This site poses a mixed chemical problem: its helices and a neighboring loop set oily and aromatic side chains beside charges of both signs. A binder has to cover the former without stranding the latter. The target is succinate dehydrogenase assembly factor 2 from Alphaproteobacteria, possibly just one domain of it, and the binder is an antibody Fv. Every structure and every effect on binding here comes from computation, not experiment.

Target sequence: MAEDLSRVQRLKYRAWRRGMRECDLVLGAFADVRLVGMSDAELDAFEALMEAPDDQLWTWILGTVEPDPEFAGPMLDQVIAFGREDLS

Starting Fv: VH: EVQLVESGGGLVQPGGSLRLSCAASGFTSHLVKTHWVRQAPGKGLEWVASIRRFPSETSYADSVKGRFTISADTSKNTAYLQMNSLRAEDTAVYYCARGSFELPVLGTMAYWGQGTLVTVSS VL: DIQMTQSPSSLSASVGDRVTITCRASQSNDDYLAWYQQKPGKAPKLLIYSASTLQSGVPSRFSGSRSGTDFTLTISSLQPEDFATYYCQQDDDNLFTFGQGTKVEIK

Here is the predicted structure of the unmutated complex.
């Protein structure tokens, strides 16, 4: 559960405005649905994940390149899974 | 791996309606787009409409706005094109195309069906 | 609203020739352009996406490039199976536009 709604709003804004269309879409949509339920530790992990360069992050989400160990972990796993979900 | 099969084409009089279906086999993401693209006999390709299910977004070519509606049914992995107020110039093979989450541009038309023929004639 | 002008509308070439097809976009757009090949009676097939990236399984004689609003498909050495119609397609997030097509015929 998010403990700072202002922080959640700022992270959503950043996620939608990374500059690469597909990353904006995946991270922005993920943030809109998932951030409000995150703990501070999970929000820290998401914020850290957002430091990854878009062109590399996108290859990890697509699964064409193995993630850099610096960014690998449960948060990236959730983003990858989200991108492959079939939400209705 | 992803296969698309269109159905619902046929002969219809001007002013009539048809509903096309695009059934997909294989797993897909809510983020990829599904497209309808048509090709009149002896002519080039013309994009008609697209849908992404989440975040929800539909778009239409100017030539079909107000007459055609694209929709999707995730429980059946099927997209639809409802075509109303049909005109002779809508006569074409209608292809369904879909993006792939394995490609870096999600709107890229990576998969295509074999098409269904719509003939609008008196 | 991006208009795509594809040229030439047709060309004749011999096996082994270098073939170049151009699409010009009416306004600046990122590298969201794709090239498709279509043979008679068949659905189009994706060749190149992101202006220059070759789709898996497509022969390396195909290449794409961009200079400003000009996009080029090149076949370095035309093969018998390459006689087909080629289309560029712009992806403007909400709108998709195909070029008019280029028919590549046997000389």
């Amino acid at each position: 559960m998010a403990e700072d709604l202002s922080r959640v709003q700022r992270l959503k804004y950043r996620a939608w405005r990374r500059g690469m269309r597909e990353c904006d879409l995946v991270l922005g949509a993920f943030a809109d649905v998932r951030l409000v339920g995150m703990s501070d530790a999970e929000l820290d992990a998401f914020e850290a994940l957002m430091e990854a360069p878009d062109d590399q992050l996108w290859t990890w989400i697509l699964g064409t390149v193995e993630p850099d160990p610096e960014f690998a972990g449960p948060m990236l796993d959730q983003v990858i899974a989200f991108g492959r979900e079939d939400l209705s | 791996e992803v296969q698309l099969v269109e159905s619902g084409g046929g002969l219809v009089q001007p002013g009539g309606s048809l509903r096309l279906s695009c059934a997909a086999s294989g797993f897909t993401s809510h983020l990829v787009k599904t497209h309808w693209v048509r090709q009149a006999p002896g002519k080039g390709l013309e994009w008609v409409a697209s849908i992404r299910r989440f975040p929800s977004e539909t778009s239409y070519a100017d030539s079909v706005k107000g007459r055609f509606t694209i929709s999707a049914d995730t429980s059946k992995n099927t997209a639809y094109l409802q075509m109303n107020s049909l005109r002779a110039e809508d006569t074409a093979v209608y292809y369904c195309a879909r993006g792939s989450f394995e490609l870096p541009v999600l709107g890229t038309m990576a998969y295509w069906g074999q098409g269904t023929l719509v003939t609008v004639s008196s | 609203d991006i208009q795509m002008t594809q040229s030439p509308s047709s060309l004749s070439a011999s096996v082994g020739d270098r073939v170049t097809i151009t699409c010009r976009a009416s306004q600046s757009n990122d590298d969201y352009l794709a090239w498709y090949q279509q043979k008679p009676g068949k659905a189009p097939k994706l060749l190149i996406y992101s202006a220059s990236t070759l789709q898996s399984g497509v022969p390396s004689r195909f290449s794409g490039s961009r200079s400003g609003t000009d996009f080029t498909l090149t076949i370095s050495s035309l093969q018998p199976e390459d006689f087909a119609t080629y289309y560029c397609q712009q992806d403007d997030d909400n709108l998709f536009t195909f070029g008019q097509g280029t028919k590549v015929e046997i000389k």

Numbering runs sequentially along each chain rather than by an antibody convention. Binder residues are marked VH or VL; unmarked residues belong to the target. Each step mutates the incumbent, the best design so far.

## Step 1: VH 28, VL 32

Claim: tyrosine in place of VH Thr28, with aspartate in place of VL Tyr32, beats the starting design. Agree or disagree?

Prediction: Disagree; it binds far worse, with no reliable docking. VH Thr28 only grazes Arg84, Glu85 and Asp86, while VL Tyr32 rests against Arg21. Added bulk or the lost ring could be responsible.

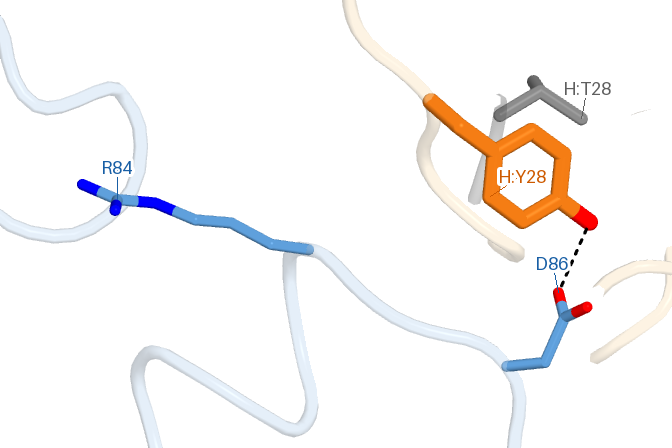
Tyrosine in place of VH Thr28 near Arg84 and Asp86, with old side chains gray, new ones orange and target residues blue. Only one of the repeated predictions is pictured each time, with dashes for its possible hydrogen bonds; the text goes by what most predictions agree on, which may be fewer bonds.

## Step 2: VH 104, 105

Does binding survive leucine in place of VH Pro104 and glutamine in place of VH Val105?

Prediction: Yes, about intact, though the incumbent stays. VH Leu104 keeps the hydrogen bond to Trp58, which uses the binder's backbone. VH Gln105 leans on Glu22, which valine merely brushes, while small gains and losses elsewhere seem to cancel.

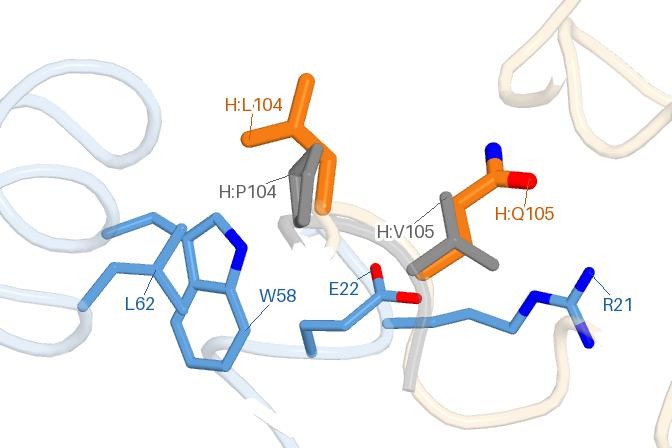
VH Leu104 and Gln105 with Arg21, Glu22, Trp58 and Leu62.

## Step 3: VH 31

Does valine in place of VH Leu31 improve recognition of the target?

Prediction: No, recognition worsens sharply, and placement becomes uncertain. In CDR-H1, leucine nestles against Leu25, Val26 and Gly83. Valine is also oily, but probably too short to fill that space.

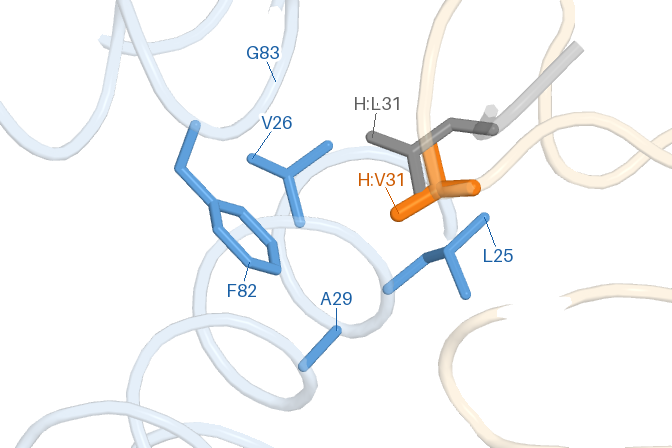
Valine in place of VH Leu31 near Leu25, Val26 and Gly83.

## Step 4: VH 101, VL 93

Claim: aspartate in place of VH Phe101, with asparagine in place of VL Asp93, makes a better binder. Agree or disagree?

Prediction: Disagree; it binds far worse and finds no dependable fit. The CDR-H3 ring lies against Val26, Trp58, Ile61, Gly83 and Arg84, whereas VL Asp93 hardly reaches Arg21. A charge on that largely oily patch is the likelier culprit.

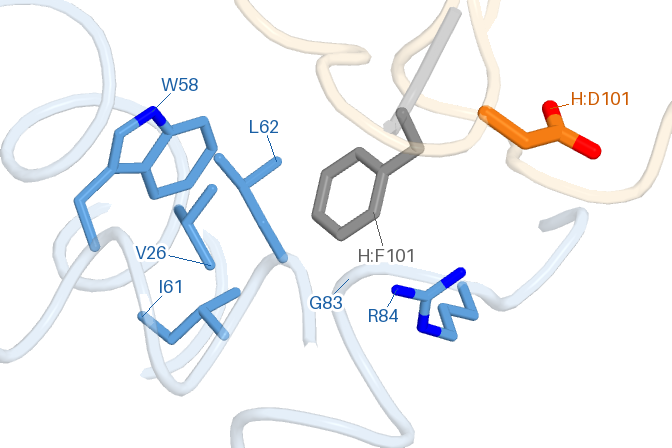
VH Asp101, overlaid on the earlier pose, near Val26, Trp58 and Ile61.

## Step 5: VH 52, 54

Does binding survive lysine in place of VH Arg52 and leucine in place of VH Phe54?

Prediction: No, it weakens drastically, leaving no trustworthy complex. In CDR-H2, the arginine rests on Leu25 and the ring spans Ala29, Val33, Phe82 and Leu87. Charge and oiliness are conserved, so shape probably matters.

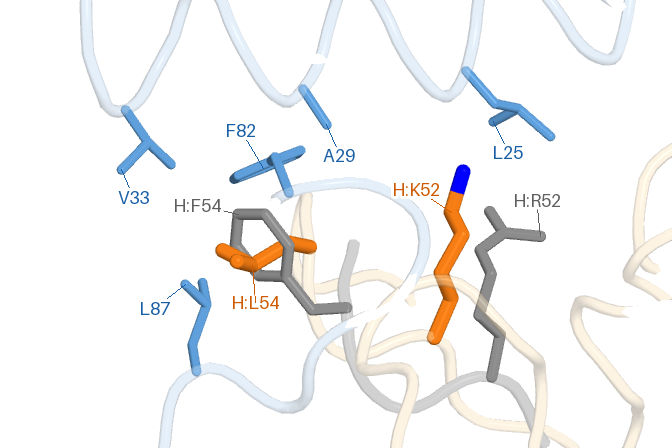
VH Lys52 and Leu54 near Leu25, Val33 and Phe82.

## Step 6: VH 107

Does serine in place of VH Gly107 improve recognition?

Prediction: Yes, recognition improves, and this becomes the incumbent. Glycine makes no lasting contact, but serine hydrogen-bonds to Arg21, a natural partner for a hydroxyl oxygen. That apparently outweighs losing a VH His30 bond to Glu85 and the VH Phe54 contact with Ala29.

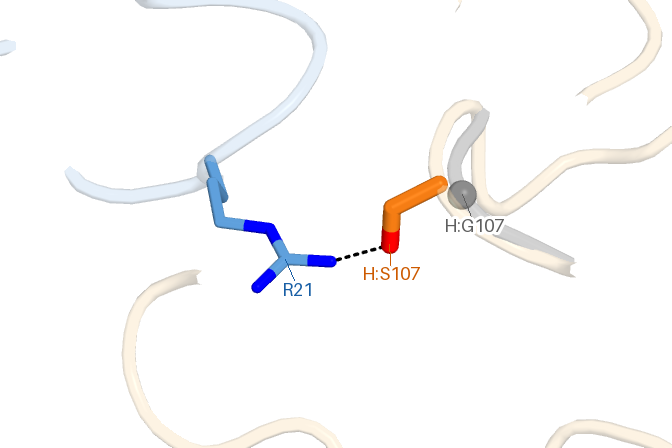
Serine in place of VH Gly107 beside Arg21.

## Step 7: VH 31, 106

Claim: isoleucine in place of VH Leu31, with serine in place of VH Leu106, beats the incumbent. Agree or disagree?

Prediction: Disagree; it binds far worse, without a credible docking. VH Leu31 meets Leu25 and Gly83; VH Leu106 covers Glu22 and Trp58 and bonds to Glu22 through its backbone. Serine could keep that bond but would offer little nonpolar cover.

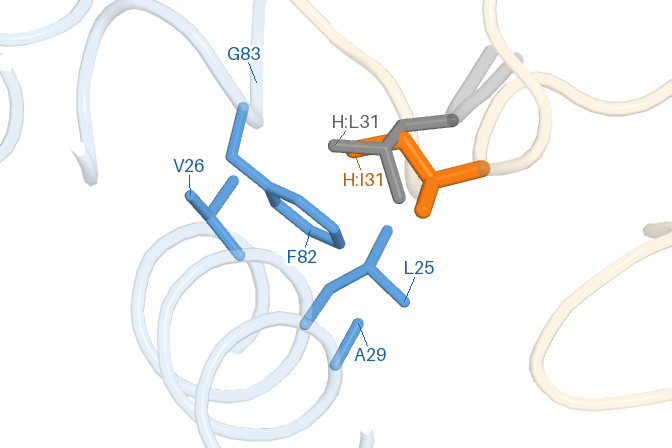
Isoleucine in place of VH Leu31 near Leu25 and Gly83.

## Step 8: VH 52

Does binding survive tyrosine in place of VH Arg52?

Prediction: No, it weakens. Tyrosine keeps the Leu25 contact and adds a hydrogen bond to that residue's backbone, but the cost seems to fall elsewhere. VH Leu31 leaves Leu25, VH His30 loses its backbone bond to Glu85, the VH Arg53 salt bridge to Asp86 breaks, and VH Lys33 nears the like-charged Arg21.

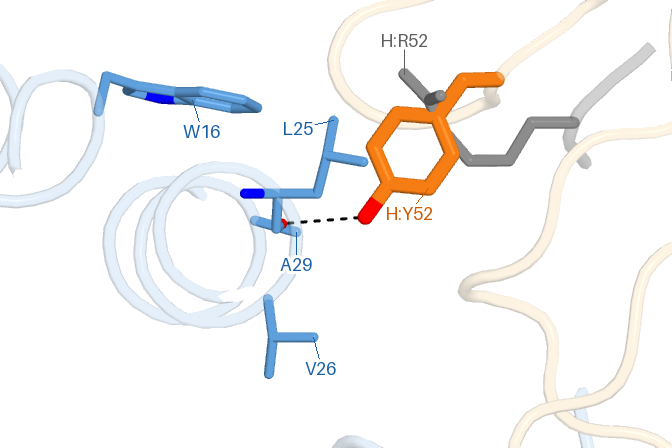
Tyrosine in place of VH Arg52 with Trp16, Leu25 and Ala29.

## Step 9: VL 91

Does asparagine in place of VL Asp91 improve recognition?

Prediction: No, recognition worsens. The CDR-L3 aspartate forms a salt bridge with Arg21; the similarly sized neutral amide holds no lasting contact. VH Ser107 also lets go, suggesting that the charge positions Arg21 for both partners.

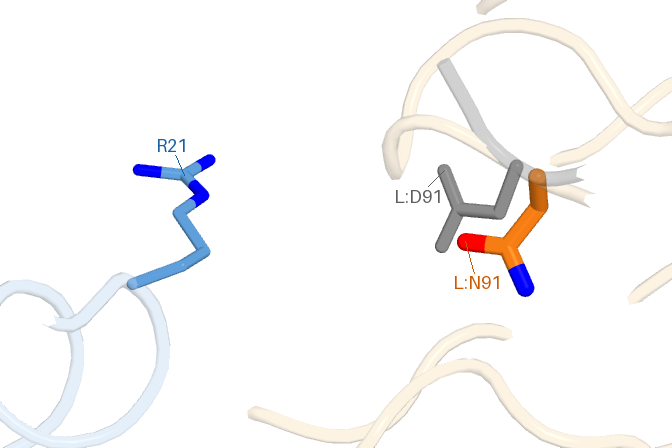
Asparagine in place of VL Asp91 near Arg21.

## Step 10: VH 28

Claim: asparagine in place of VH Thr28 makes a better binder. Agree or disagree?

Prediction: Disagree; it is about equal, and the incumbent stays. Threonine now hydrogen-bonds to Asp86, while asparagine only skims Glu85, Asp86 and Leu87. That bond seems worth little, perhaps because water can replace it.

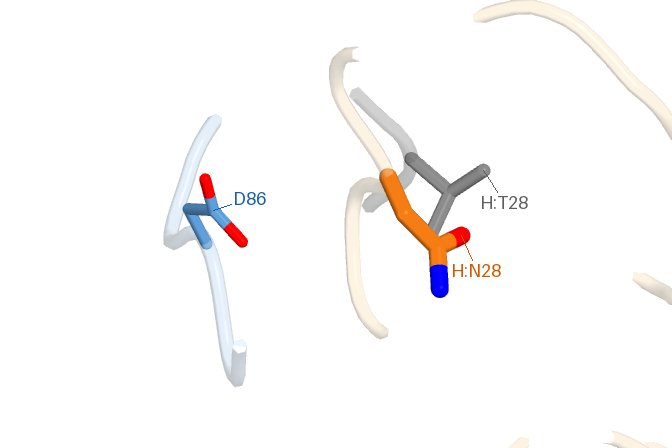
Asparagine in place of VH Thr28 near Asp86.

## Step 11: VH 29, VL 32

Does binding survive alanine in place of VH Ser29 and tryptophan in place of VL Tyr32?

Prediction: No, it weakens. Both mutations remove a hydroxyl, and hydrogen bonds go with them: serine's to the Gly83 backbone and tyrosine's to Glu22. Tryptophan still covers Arg21, but VH Phe27 leaves Arg84. Any of these losses could matter.

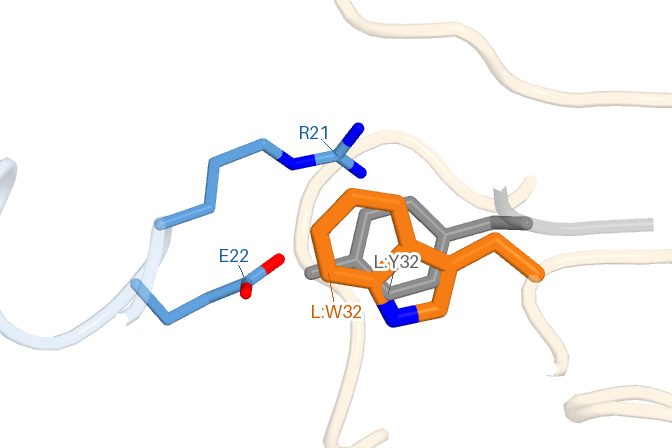
Tryptophan in place of VL Tyr32 with Arg21 and Glu22.

## Step 12: VH 28, 54, 55, 106

Does recognition improve with glutamate in place of VH Thr28, asparagine in place of VH Phe54, phenylalanine in place of VH Pro55 and valine in place of VH Leu106?

Prediction: No, it worsens greatly, with no settled placement. Glutamate brings acid to Asp86's hydrogen-bond partner, and asparagine removes the ring from Val33 and Phe82. Proline's fit against Trp16, Leu25 and Ala29 is also at stake, as is leucine's against Trp58. No single cause can be separated.

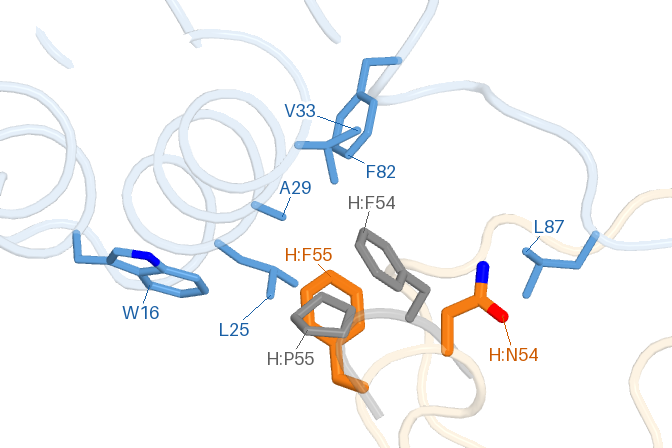
VH Asn54 and Phe55 near Trp16, Leu25, Val33 and Phe82.

## Step 13: VH 27

Claim: asparagine in place of VH Phe27 beats the incumbent. Agree or disagree?

Prediction: Disagree; it binds far worse, and its docking is unreliable. The ring lies against Arg84. Since step 2 loses that contact harmlessly, phenylalanine may also be holding CDR-H1 in shape.

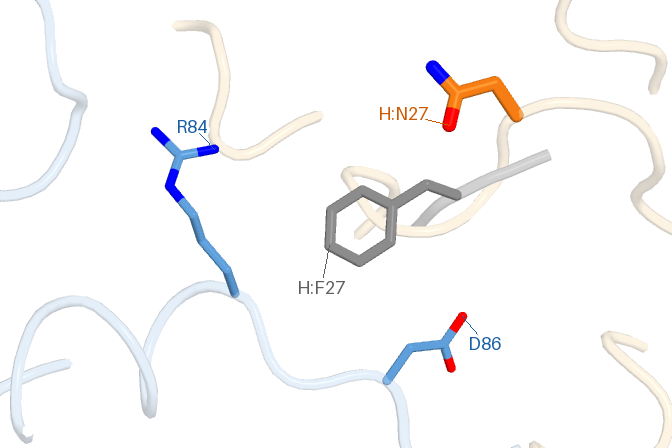
VH Asn27, overlaid on the earlier pose, near Arg84 and Asp86.

## Step 14: VH 53, 107

Does binding survive histidine in place of VH Arg53 and glutamate in place of VH Ser107?

Prediction: No, it weakens. Histidine, shorter and mostly neutral, gives up the Asp86 salt bridge and just brushes Leu87. Glutamate turns the Arg21 hydrogen bond into a salt bridge, but VH Leu106 loses its backbone bond to Glu22. The new ion pair apparently cannot repay the losses.

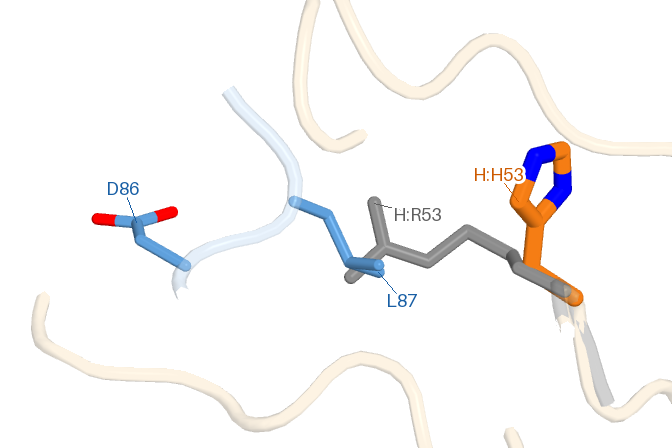
Histidine in place of VH Arg53 near Asp86 and Leu87.

## Step 15: VH 31, 101

Does recognition improve with isoleucine in place of VH Leu31 and valine in place of VH Phe101?

Prediction: No, it worsens. Isoleucine keeps Gly83 but misses Leu25. Valine keeps Arg84 but gives up Trp58, Ile61 and Gly83. Oiliness without the original shape and reach seems insufficient.

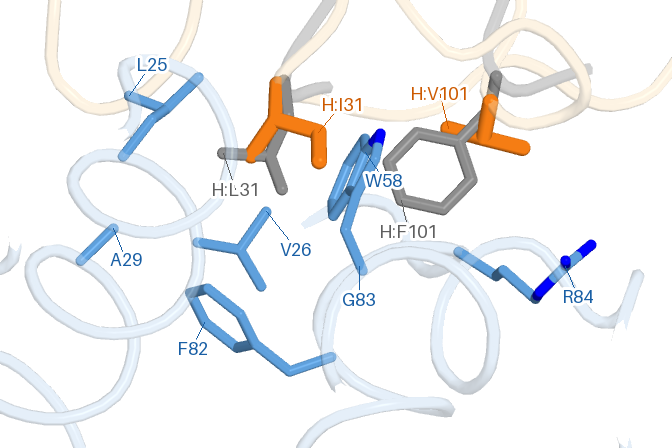
VH Ile31 and Val101 with Leu25, Trp58, Gly83 and Arg84.

## Step 16: VH 109, VL 33

Claim: phenylalanine in place of both VH Met109 and VL Leu33 makes a better binder. Agree or disagree?

Prediction: Agree, it binds better and becomes the incumbent. Neither position steadily touches the target before or after, although VH His30 regains a bond to the Glu85 backbone. Direct contacts offer no explanation; the rings may brace the loops from within.

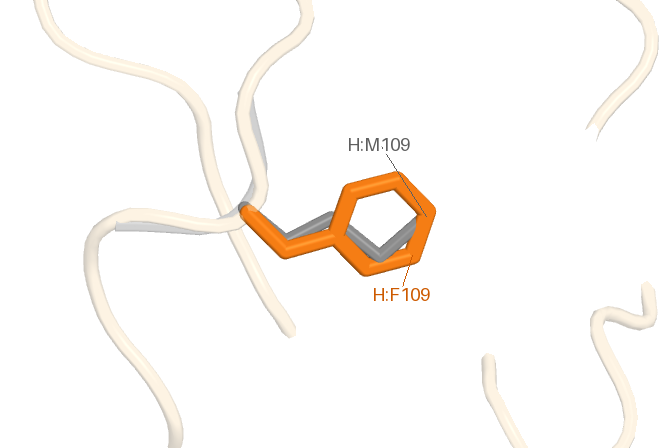
Phenylalanine in place of VH Met109, with no target residue close enough to draw.

## Step 17: VH 28, 53, 103, 104

Does binding survive arginine in place of VH Thr28, lysine in place of both VH Arg53 and VH Leu103, and glutamine in place of VH Pro104?

Prediction: No, it weakens greatly. The new arginine only grazes the Arg84 to Asp86 stretch, and the lysines lose faint contacts with Asp86, Leu87 and Leu62. Glutamine meets Leu62, but the backbone bond to Trp58 goes, as does the VH Ser107 bond to Arg21. Those two bonds may account for much of the drop.

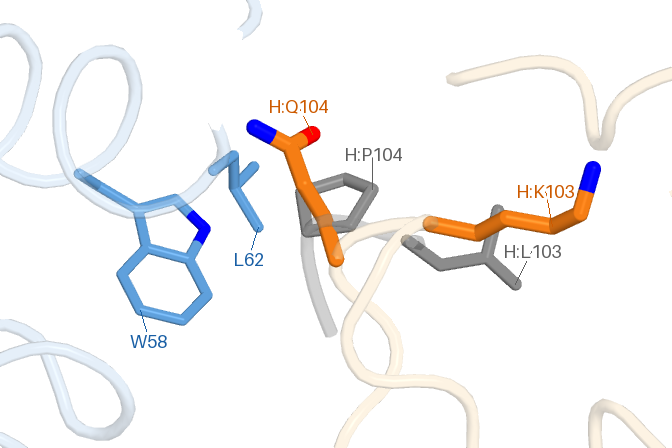
VH Lys103 and Gln104 with Trp58 and Leu62.

## Step 18: VH 33, 55, 102, VL 53

Does recognition improve with proline in place of VH Lys33, tyrosine in place of VH Pro55, aspartate in place of VH Glu102 and serine in place of VL Thr53?

Prediction: Yes, it improves, giving a new incumbent. Tyrosine trades contacts with Trp16, Leu25 and Ala29 for packing and a hydrogen bond with Asp32. VH Asp102 brushes Arg84, and the other two positions make no steady contact. VH Ser29 settles against Arg84, while VH His30 drops a Glu85 bond. Tyrosine is a plausible contributor, but all four mutations carry forward untested singly.

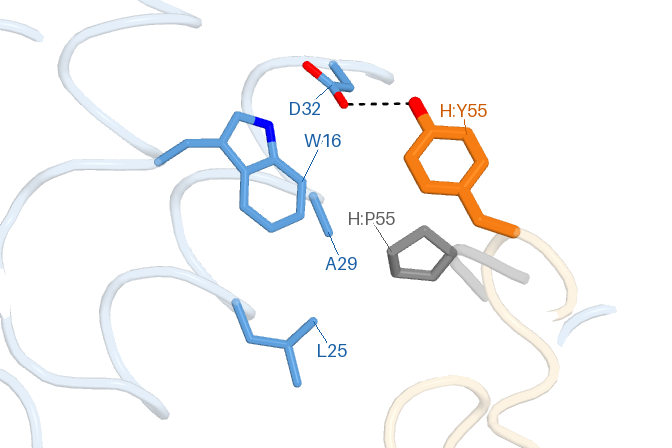
Tyrosine in place of VH Pro55 with Trp16, Leu25, Ala29 and Asp32.

## What the target wants

The best design combines steps 6, 16 and 18. It has a confidently modelled interface and is predicted to bind far better than the start.

Final Fv: VH: EVQLVESGGGLVQPGGSLRLSCAASGFTSHLVPTHWVRQAPGKGLEWVASIRRFYSETSYADSVKGRFTISADTSKNTAYLQMNSLRAEDTAVYYCARGSFDLPVLSTFAYWGQGTLVTVSS VL: DIQMTQSPSSLSASVGDRVTITCRASQSNDDYFAWYQQKPGKAPKLLIYSASSLQSGVPSRFSGSRSGTDFTLTISSLQPEDFATYYCQQDDDNLFTFGQGTKVEIK

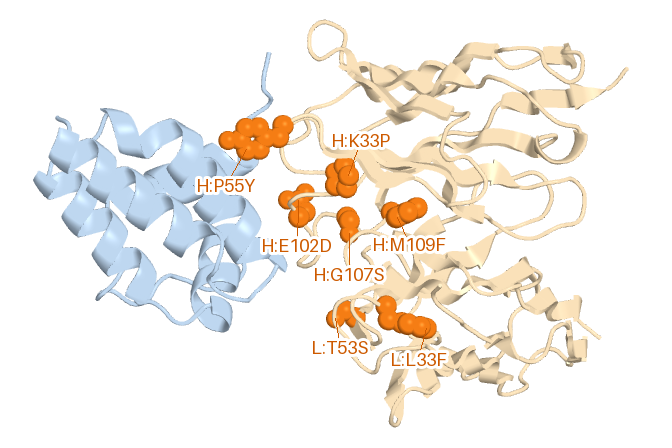
The final complex, with the target pale blue, the binder pale orange and side chains changed from the start as orange spheres.

The predictions favor full-sized nonpolar side chains: VH Phe101 against Trp58 and Ile61, VH Leu31 against Leu25 and Val26, VH Phe54 against Ala29 and Val33, VH Leu106 against Trp58, and VH Phe27 beside Arg84. Arginine suits VH 52, over Leu25.

They also favor matched polar partners. Arg21 takes an acid at VL 91, a small hydroxyl at VH 107 and a tyrosine at VL 32. VH Arg53 pairs with Asp86 and VH Tyr55 with Asp32, while VH Ser29 and His30 bond to the target backbone between Phe82 and Glu85.

They disfavor shrinking the nonpolar anchors or making them polar, neutralizing VL Asp91, and adding a bond at the expense of several neighboring ones.